The target is a bacterial ABM domain-containing protein.

Target sequence: MSTVKSAERHIICEVRGQAAHRARVEELLLELVGPARAEAGCLYYDLYQQSDEPDTFYIVDGWASAEAVAEHAEHPNVTKVVERLLPLLEVPLKVTTSNRVSDPA

Starting nanobody sequence: QVQLQESGGGLVQPGGSLRLSCAASGFTIRDYAMSWVRQAPGEGREWVSSIVVKLDYKYYAKSVKGRFTIARDNVKNTLYLLMDSLKSDDTAVYYCAKSDPFYYGQYDSWGQGTQVTVSS

This is the structural model for those sequences.
């Protein structure tokens, strides 16, 4: 199969906002979506709100390589948004990095 | 070389207090997120508290909010956990951990831990 699968990196970021700040948290997270999708190594970048706990959001994003993830993580827009987001959170951001094990569809 | 050394644990009665310290070397804590994580016998590790040191943002697990206080001394490059109103459920080995300020929850360095035992 393709070496593309072994190079890819996939991320799930859990964002638990404080109840009083839900709308602002969503607004800040949406600011990430457009710029992230425009990065050369971005395969997808999607924001979800948890159905049962609406103060909780997930970013689920895929990158062509570990280098693309590193470039994204250091992007000035990411740094700026995260600094504004931190005081609005109930807990620290939880980031899980994964590798694709199934073949692409 | 990154090193984290916890101290200040001990035996205390319920309702008592302790202050844990974590001396850091090989890096400057100001540039990172620093965390306390605990592990009770036979259990997985449980996140307790974190601080984004540069920005002074502090976070607490629900089980300890209002009883524990995370603090630091940038001159001594040292992290603290002030624990008040201790309960038997707080009995655990407490670890100091370092993480990237952008990707919390994935710790890249750990200390050896310090034992806290709360019993009558």
């Amino acid at each position: 199969m393709s070496t593309v699968k072994s190079a890819e990196r996939h991320i799930i970021c859990e964002v638990r906002g404080q109840a009083a700040h839900r709308a602002r948290v969503e607004e800040l997270l949406l600011e990430l979506v457009g710029p992230a999708r425009a990065e050369a190594g971005c395969l997808y970048y999607d924001l979800y709100q948890q159905s049962d706990e609406p103060d909780t959001f997930y970013i689920v994003d895929g990158w062509a390589s570990a280098e693309a993830v590193a470039e994204h993580a250091e992007h000035p827009n990411v740094t700026k948004v995260v600094e504004r987001l931190l005081p609005l959170l109930e807990v620290p951001l939880k980031v899980t990095t994964s590798n694709r094990v199934s073949d692409p569809a | 070389q990154v090193q984290l050394q916890e101290s200040g644990g001990g035996l205390v009665q319920p309702g008592g207090s302790l202050r844990l310290s974590c001396a850091a070397s090989g890096f400057t804590i100001r540039d990172y997120a620093m965390s306390w994580v605990r592990q009770a016998p036979g259990e997985g590790r449980e996140w307790v508290s974190s601080i984004v040191v540069k920005l002074d943002y502090k976070y607490y697990a629900k089980s300890v909010k209002g009883r524990f206080t995370i603090a630091r001394d940038n001159v001594k490059n040292t992290l603290y956990l002030l624990m008040d109103s201790l309960k038997s459920d707080d009995t655990a080995v407490y670890y100091c951990a370092k993480s990237d300020p952008f990707y919390y929850g994935q710790y890249d360095s750990w200390g050896q831990g310090t034992q806290v035992t709360v019993s009558s």

All structures and binding effects described here come from computation, and none has been measured.

## Trial 1: Phe102

With leucine in place of Phe102 in CDR3, the binder is predicted to hold the target about as tightly as the starting design. The phenylalanine lies against target Thr79 and Val82, while leucine reaches only Val82. A smaller hydrophobic side chain seems sufficient but offers no advantage, so Phe102 stays.

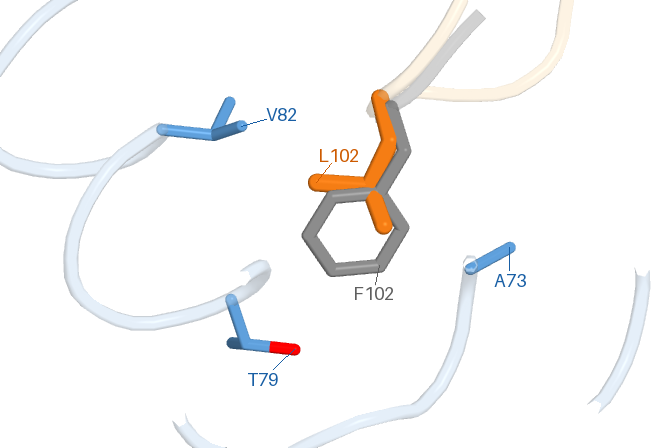
Leucine (orange) in place of binder Phe102 (gray), with target Ala73, Thr79 and Val82 in blue. Throughout, dashed lines are the polar contacts of just the one model drawn; the discussion ignores those that don't recur across predictions.

## Trial 2: Tyr59 and Tyr103

Alanine in place of Tyr59 in CDR2, with asparagine in place of Tyr103 in CDR3, is very harmful to predicted binding. Tyr59 hydrogen-bonds to the backbone of target Leu86 and covers the target's loop residues Leu89, Val91 and Pro92, while Tyr103 meets target Val95. The variant cannot be placed reliably. Losing so much aromatic surface is a likely cause, though the two effects cannot be separated.

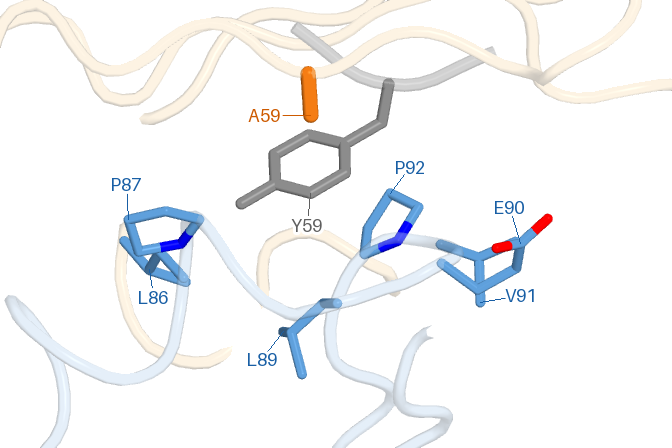
Alanine in place of binder Tyr59, with target Leu86, Leu89, Val91 and Pro92.

## Trial 3: Tyr57 and Phe102

With tryptophan in place of Tyr57 in CDR2 and methionine in place of Phe102, computed affinity falls. Tyr57 rests on the target's helical Leu86 and Pro87, and Phe102 on target Thr79 and Val82. No dependable model of the new complex emerges, and either change could be responsible.

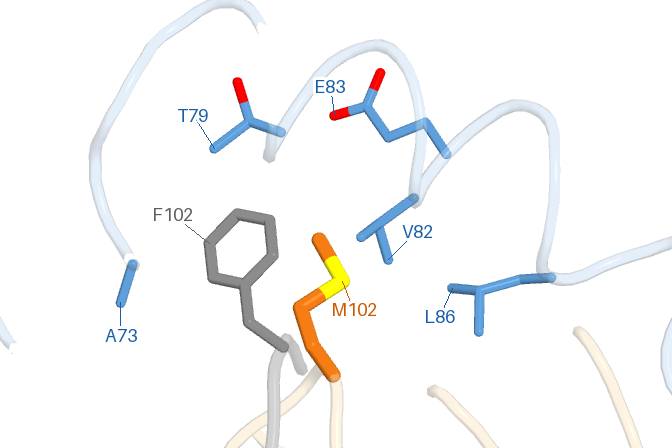
Methionine in place of binder Phe102, with target Thr79, Val82 and Glu83.

## Trial 4: Tyr57 and Tyr59

The variant with leucine in place of Tyr57 and methionine in place of Tyr59 roughly keeps the predicted strength of the best design so far. Leucine preserves the contacts with target Leu86 and Pro87. Methionine touches Leu86 but gives up the hydrogen bond and the loop contacts. The salt bridge from binder Lys65 to target Glu90 also goes, as does some packing by binder Val52 and Tyr104. The contacts do not explain why this costs so little, and neither change is kept.

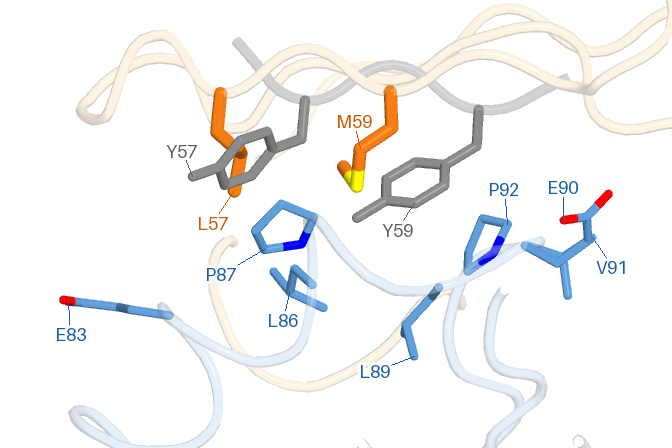
Leucine and methionine in place of binder Tyr57 and Tyr59, with target Leu86, Pro87 and Leu89 through Pro92.

## Trial 5: Leu55 and Tyr104

If the binder takes isoleucine in place of Leu55 and aspartate in place of Tyr104, binding is expected to weaken sharply. Leu55 in CDR2 touches target Glu83, and Tyr104 in CDR3 lies on target Pro92 and Leu93. The variant's position is uncertain. A charge against that nonpolar patch is the likelier problem, but the isoleucine may contribute.

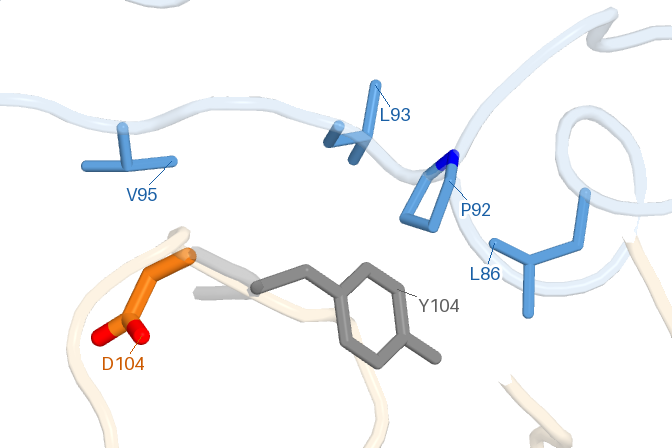
Aspartate in place of binder Tyr104, overlaid on the earlier design's pose, with target Pro92 and Leu93.

## Trial 6: Tyr57

With lysine in place of Tyr57, the binder is predicted to hold the target more loosely. There is no trustworthy pose to inspect, but a flexible, charged side chain probably makes a poor cover for target Leu86 and Pro87. The starting design remains the best so far.

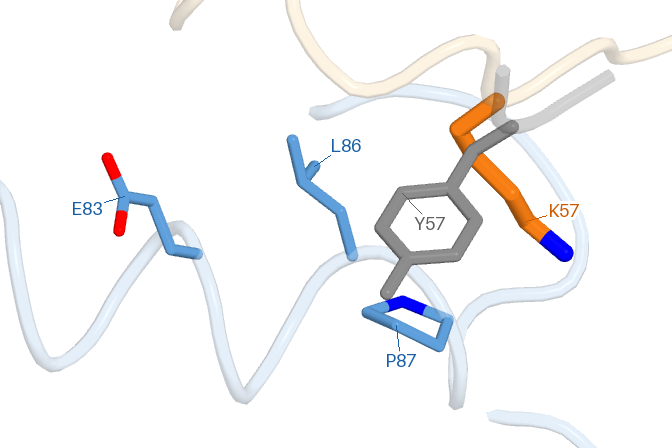
Lysine in place of binder Tyr57, with target Glu83, Leu86 and Pro87.

## Trial 7: Tyr104

Phenylalanine in place of binder Tyr104 is beneficial for predicted binding. The ring stays on target Pro92 and trades target Leu93 for Leu86. Without the hydroxyl, it may settle more easily into these hydrophobic surroundings. This change is carried forward.

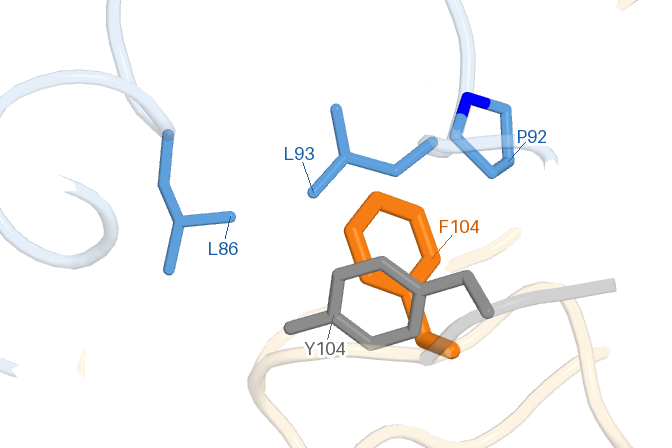
Phenylalanine in place of binder Tyr104, with target Leu86, Pro92 and Leu93.

## Trial 8: Phe102

With tyrosine in place of Phe102, the binder's computed affinity stays about where it was. In the best design so far, Phe102 touches target Thr79, Val82 and Glu83. Tyrosine exchanges Thr79 for target Leu86 and adds a hydrogen bond to Glu83. That bond may only repay the cost of taking polar groups out of water, and Phe102 stays.

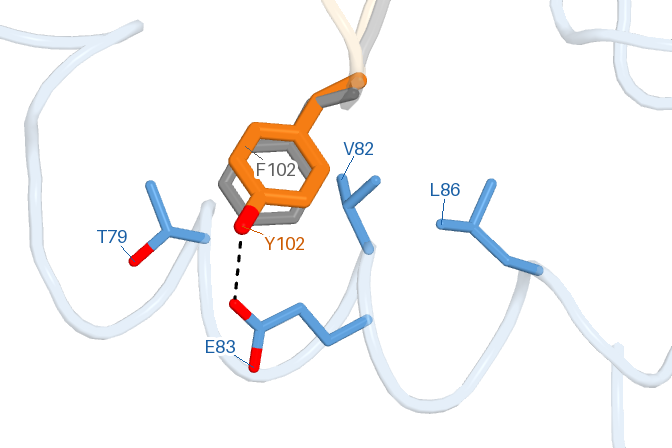
Tyrosine in place of binder Phe102, with target Thr79, Val82, Glu83 and Leu86.

## Trial 9: Tyr57

The binder with tryptophan in place of Tyr57, now as a single change, loses predicted strength against the best design so far. Its placement is unresolved, but the larger ring may be too bulky to sit over target Leu86 and Pro87. Tryptophan could therefore account for the loss in trial 3 as well.

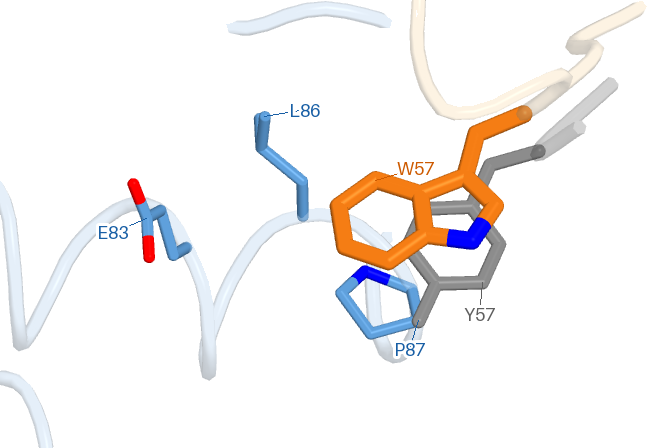
Tryptophan in place of binder Tyr57, with target Glu83, Leu86 and Pro87.

## Trial 10: Gly105

If phenylalanine goes in place of Gly105 in CDR3, binding is expected to weaken. Glycine only grazes target Pro92 and Leu93, whereas the ring lies against target Pro92 and Lys94. The added packing does not explain the loss, and the change is dropped.

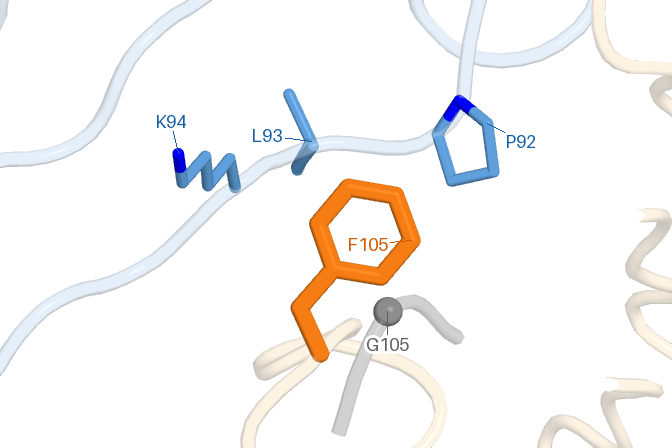
Phenylalanine in place of binder Gly105, with target Pro92, Leu93 and Lys94.

## Trial 11: Phe102

Serine in place of Phe102 gives the binder a looser predicted grip. Packing against target Thr79, Val82 and Glu83 gives way to glancing contact with target Val82 and Leu93. Since leucine and tyrosine are tolerated here, the position appears to need nonpolar bulk more than any particular ring.

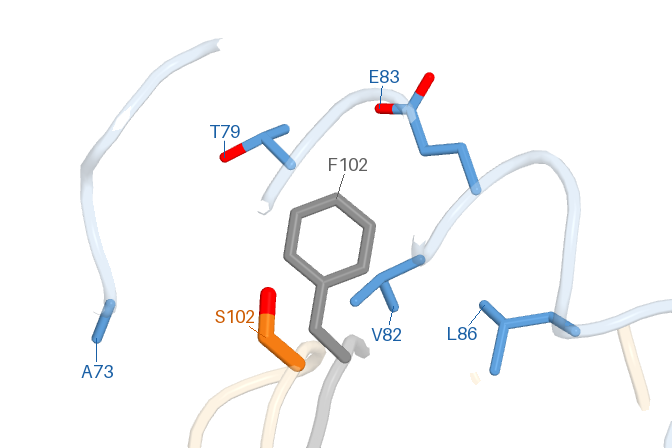
Serine in place of binder Phe102, with target Thr79, Val82 and Glu83.

## Trial 12: Phe102 and Phe104

Aspartate in place of Phe102, with tryptophan in place of Phe104, does great harm to modelled binding. These binder rings cover target Thr79, Val82, Glu83, Leu86 and Pro92, and without them no convincing pose is found. Aspartate may be repelled by Glu83 and tryptophan may crowd its site, but neither is tested alone.

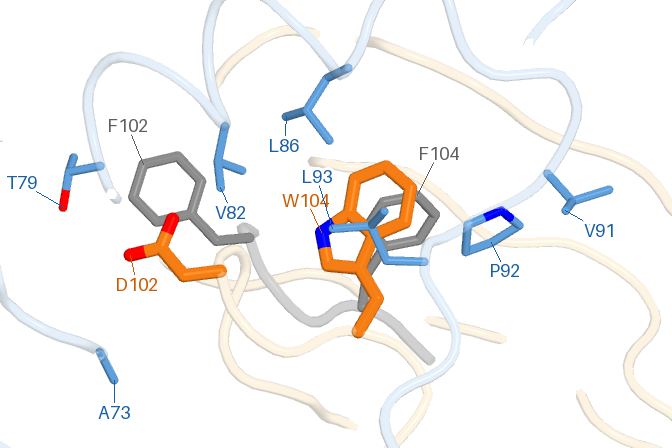
Aspartate and tryptophan in place of binder Phe102 and Phe104, with target Thr79, Val82, Leu86 and Pro92.

## Trial 13: Leu55

With proline in place of Leu55, the binder's predicted affinity is essentially unchanged. Proline sits against target Glu83 and Leu86, which leucine only brushes in the best design so far. Binder Phe104 gains contact with target Leu93 and a backbone hydrogen bond to target Val95. Meanwhile, binder Val52 shifts from target Leu86 to Pro92, and binder Phe102 leaves target Thr79 and Val82. Gains and losses seem to cancel, and Leu55 stays.

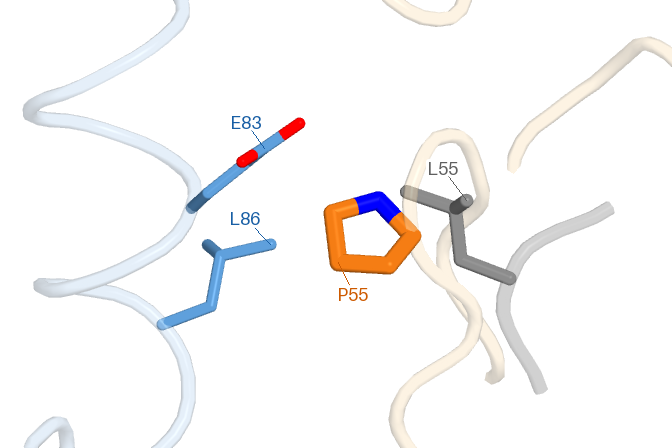
Proline in place of binder Leu55, with the old binder overlaid on the new pose beside target Glu83 and Leu86.

## Trial 14: Gln106

With leucine in place of Gln106 in CDR3, the modelled interaction loses strength. Both side chains touch target Val95, but only glutamine can hydrogen-bond to its backbone. Losing that bond probably explains the result, although binder Val52 also comes away from target Leu86.

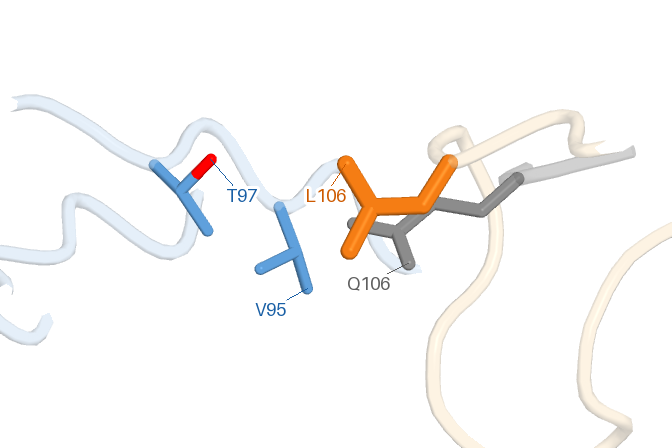
Leucine in place of binder Gln106, with target Val95 and Thr97.

## Trial 15: Tyr103

If the binder takes phenylalanine in place of Tyr103, binding is expected to stay about the same. The ring's contacts move from target Ala73 and Val95 to target Val82 and Leu93. One hydrophobic patch apparently serves as well as the other, and Tyr103 is retained.

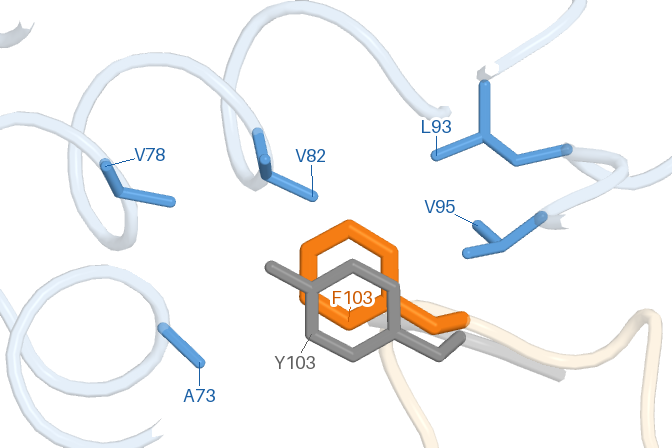
Phenylalanine in place of binder Tyr103, with target Ala73, Val82, Leu93 and Val95.

## Trial 16: Phe104 and Gly105

With methionine in place of Phe104 and tryptophan in place of Gly105, the binder is predicted to hold the target more tightly. Methionine keeps target Pro92 but releases Leu86. Where glycine made little contact, tryptophan lies across target Val91, Pro92 and Lys94 and hydrogen-bonds to the target backbone at Pro92 and Leu93. Binder Phe102 moves from target Thr79 and Val82 to Val95, and binder Val52 loses target Leu86.

The hydrogen bonds may be what separates tryptophan from the phenylalanine of trial 10, though methionine could also be making room. The credit belongs to the pair, and both are carried forward.

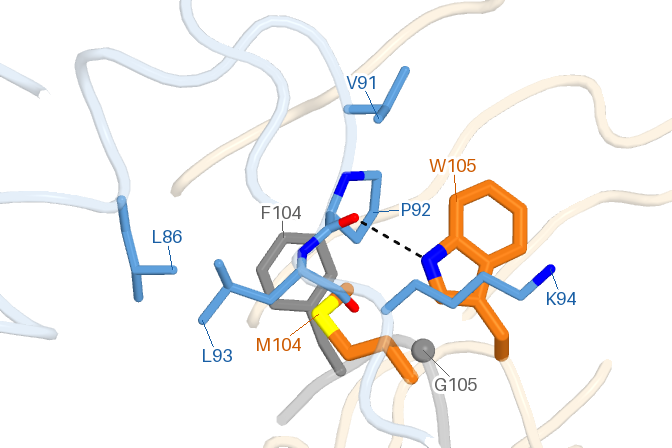
Methionine and tryptophan in place of binder Phe104 and Gly105, with target Leu86 and Val91 through Lys94.

## Trial 17: Tyr57

Valine in place of binder Tyr57 benefits predicted binding. It touches target Leu86 and Pro87, as tyrosine does. Binder Leu55 gains packing against target Glu83 and binder Tyr59 against target Glu90, while binder Trp105 loses target Val91. A compact hydrophobic residue may let CDR2 settle closer, consistent with the losses for tryptophan and lysine and the tolerance of leucine in trial 4. The change is kept.

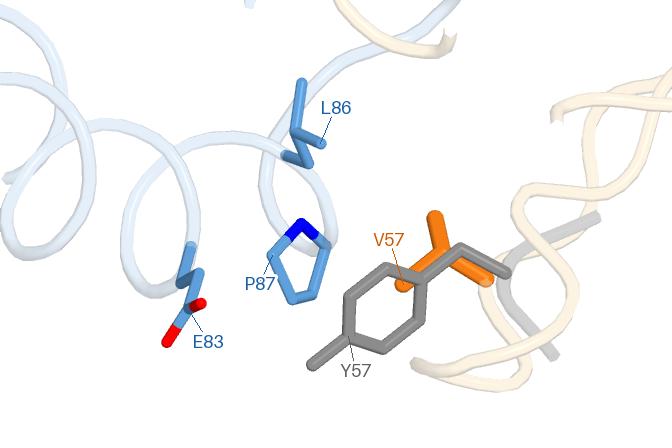
Valine in place of binder Tyr57, with target Glu83, Leu86 and Pro87.

## What the target wants

The best design overall carries Val57, Met104 and Trp105. It is predicted to bind far better than the start, and its interface is modelled with confidence.

Final sequence: QVQLQESGGGLVQPGGSLRLSCAASGFTIRDYAMSWVRQAPGEGREWVSSIVVKLDVKYYAKSVKGRFTIARDNVKNTLYLLMDSLKSDDTAVYYCAKSDPFYMWQYDSWGQGTQVTVSS

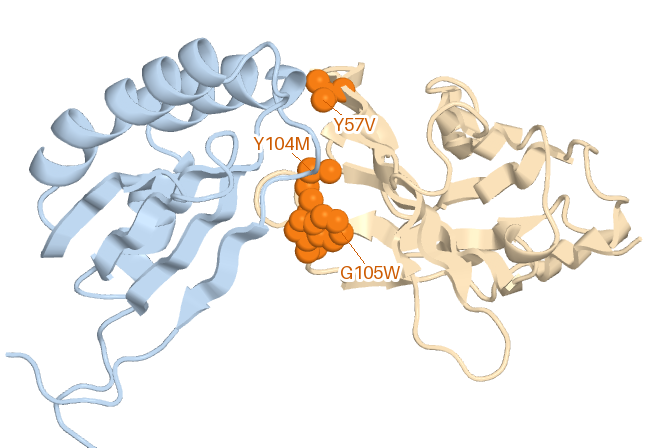
The final complex, with the target in pale blue, the binder in pale orange and the side chains that differ from the start as orange spheres.

The predictions favor hydrophobic cover of the target from Leu86 to Val95, secured by hydrogen bonds to its backbone. In CDR2, that means a compact nonpolar residue at position 57, with Tyr59 bonding to target Leu86 and lying along the following loop, although methionine at 59 is tolerated alongside leucine at 57. From the framework, Trp47 covers target Val91 and Pro92, and Lys65 pairs with target Glu90; neither position is varied here.

In CDR3, the predictions favor a sizeable, mostly nonpolar side chain at 102, an aromatic ring at 103, methionine and tryptophan together at 104 and 105, and glutamine at 106 to reach the backbone of target Val95. They disfavor tryptophan or lysine at binder position 57, serine at 102, phenylalanine alone at 105 and leucine at 106. The largest predicted losses come from paired changes that strip the rings from 59 and 103 or include aspartate at 102 or 104.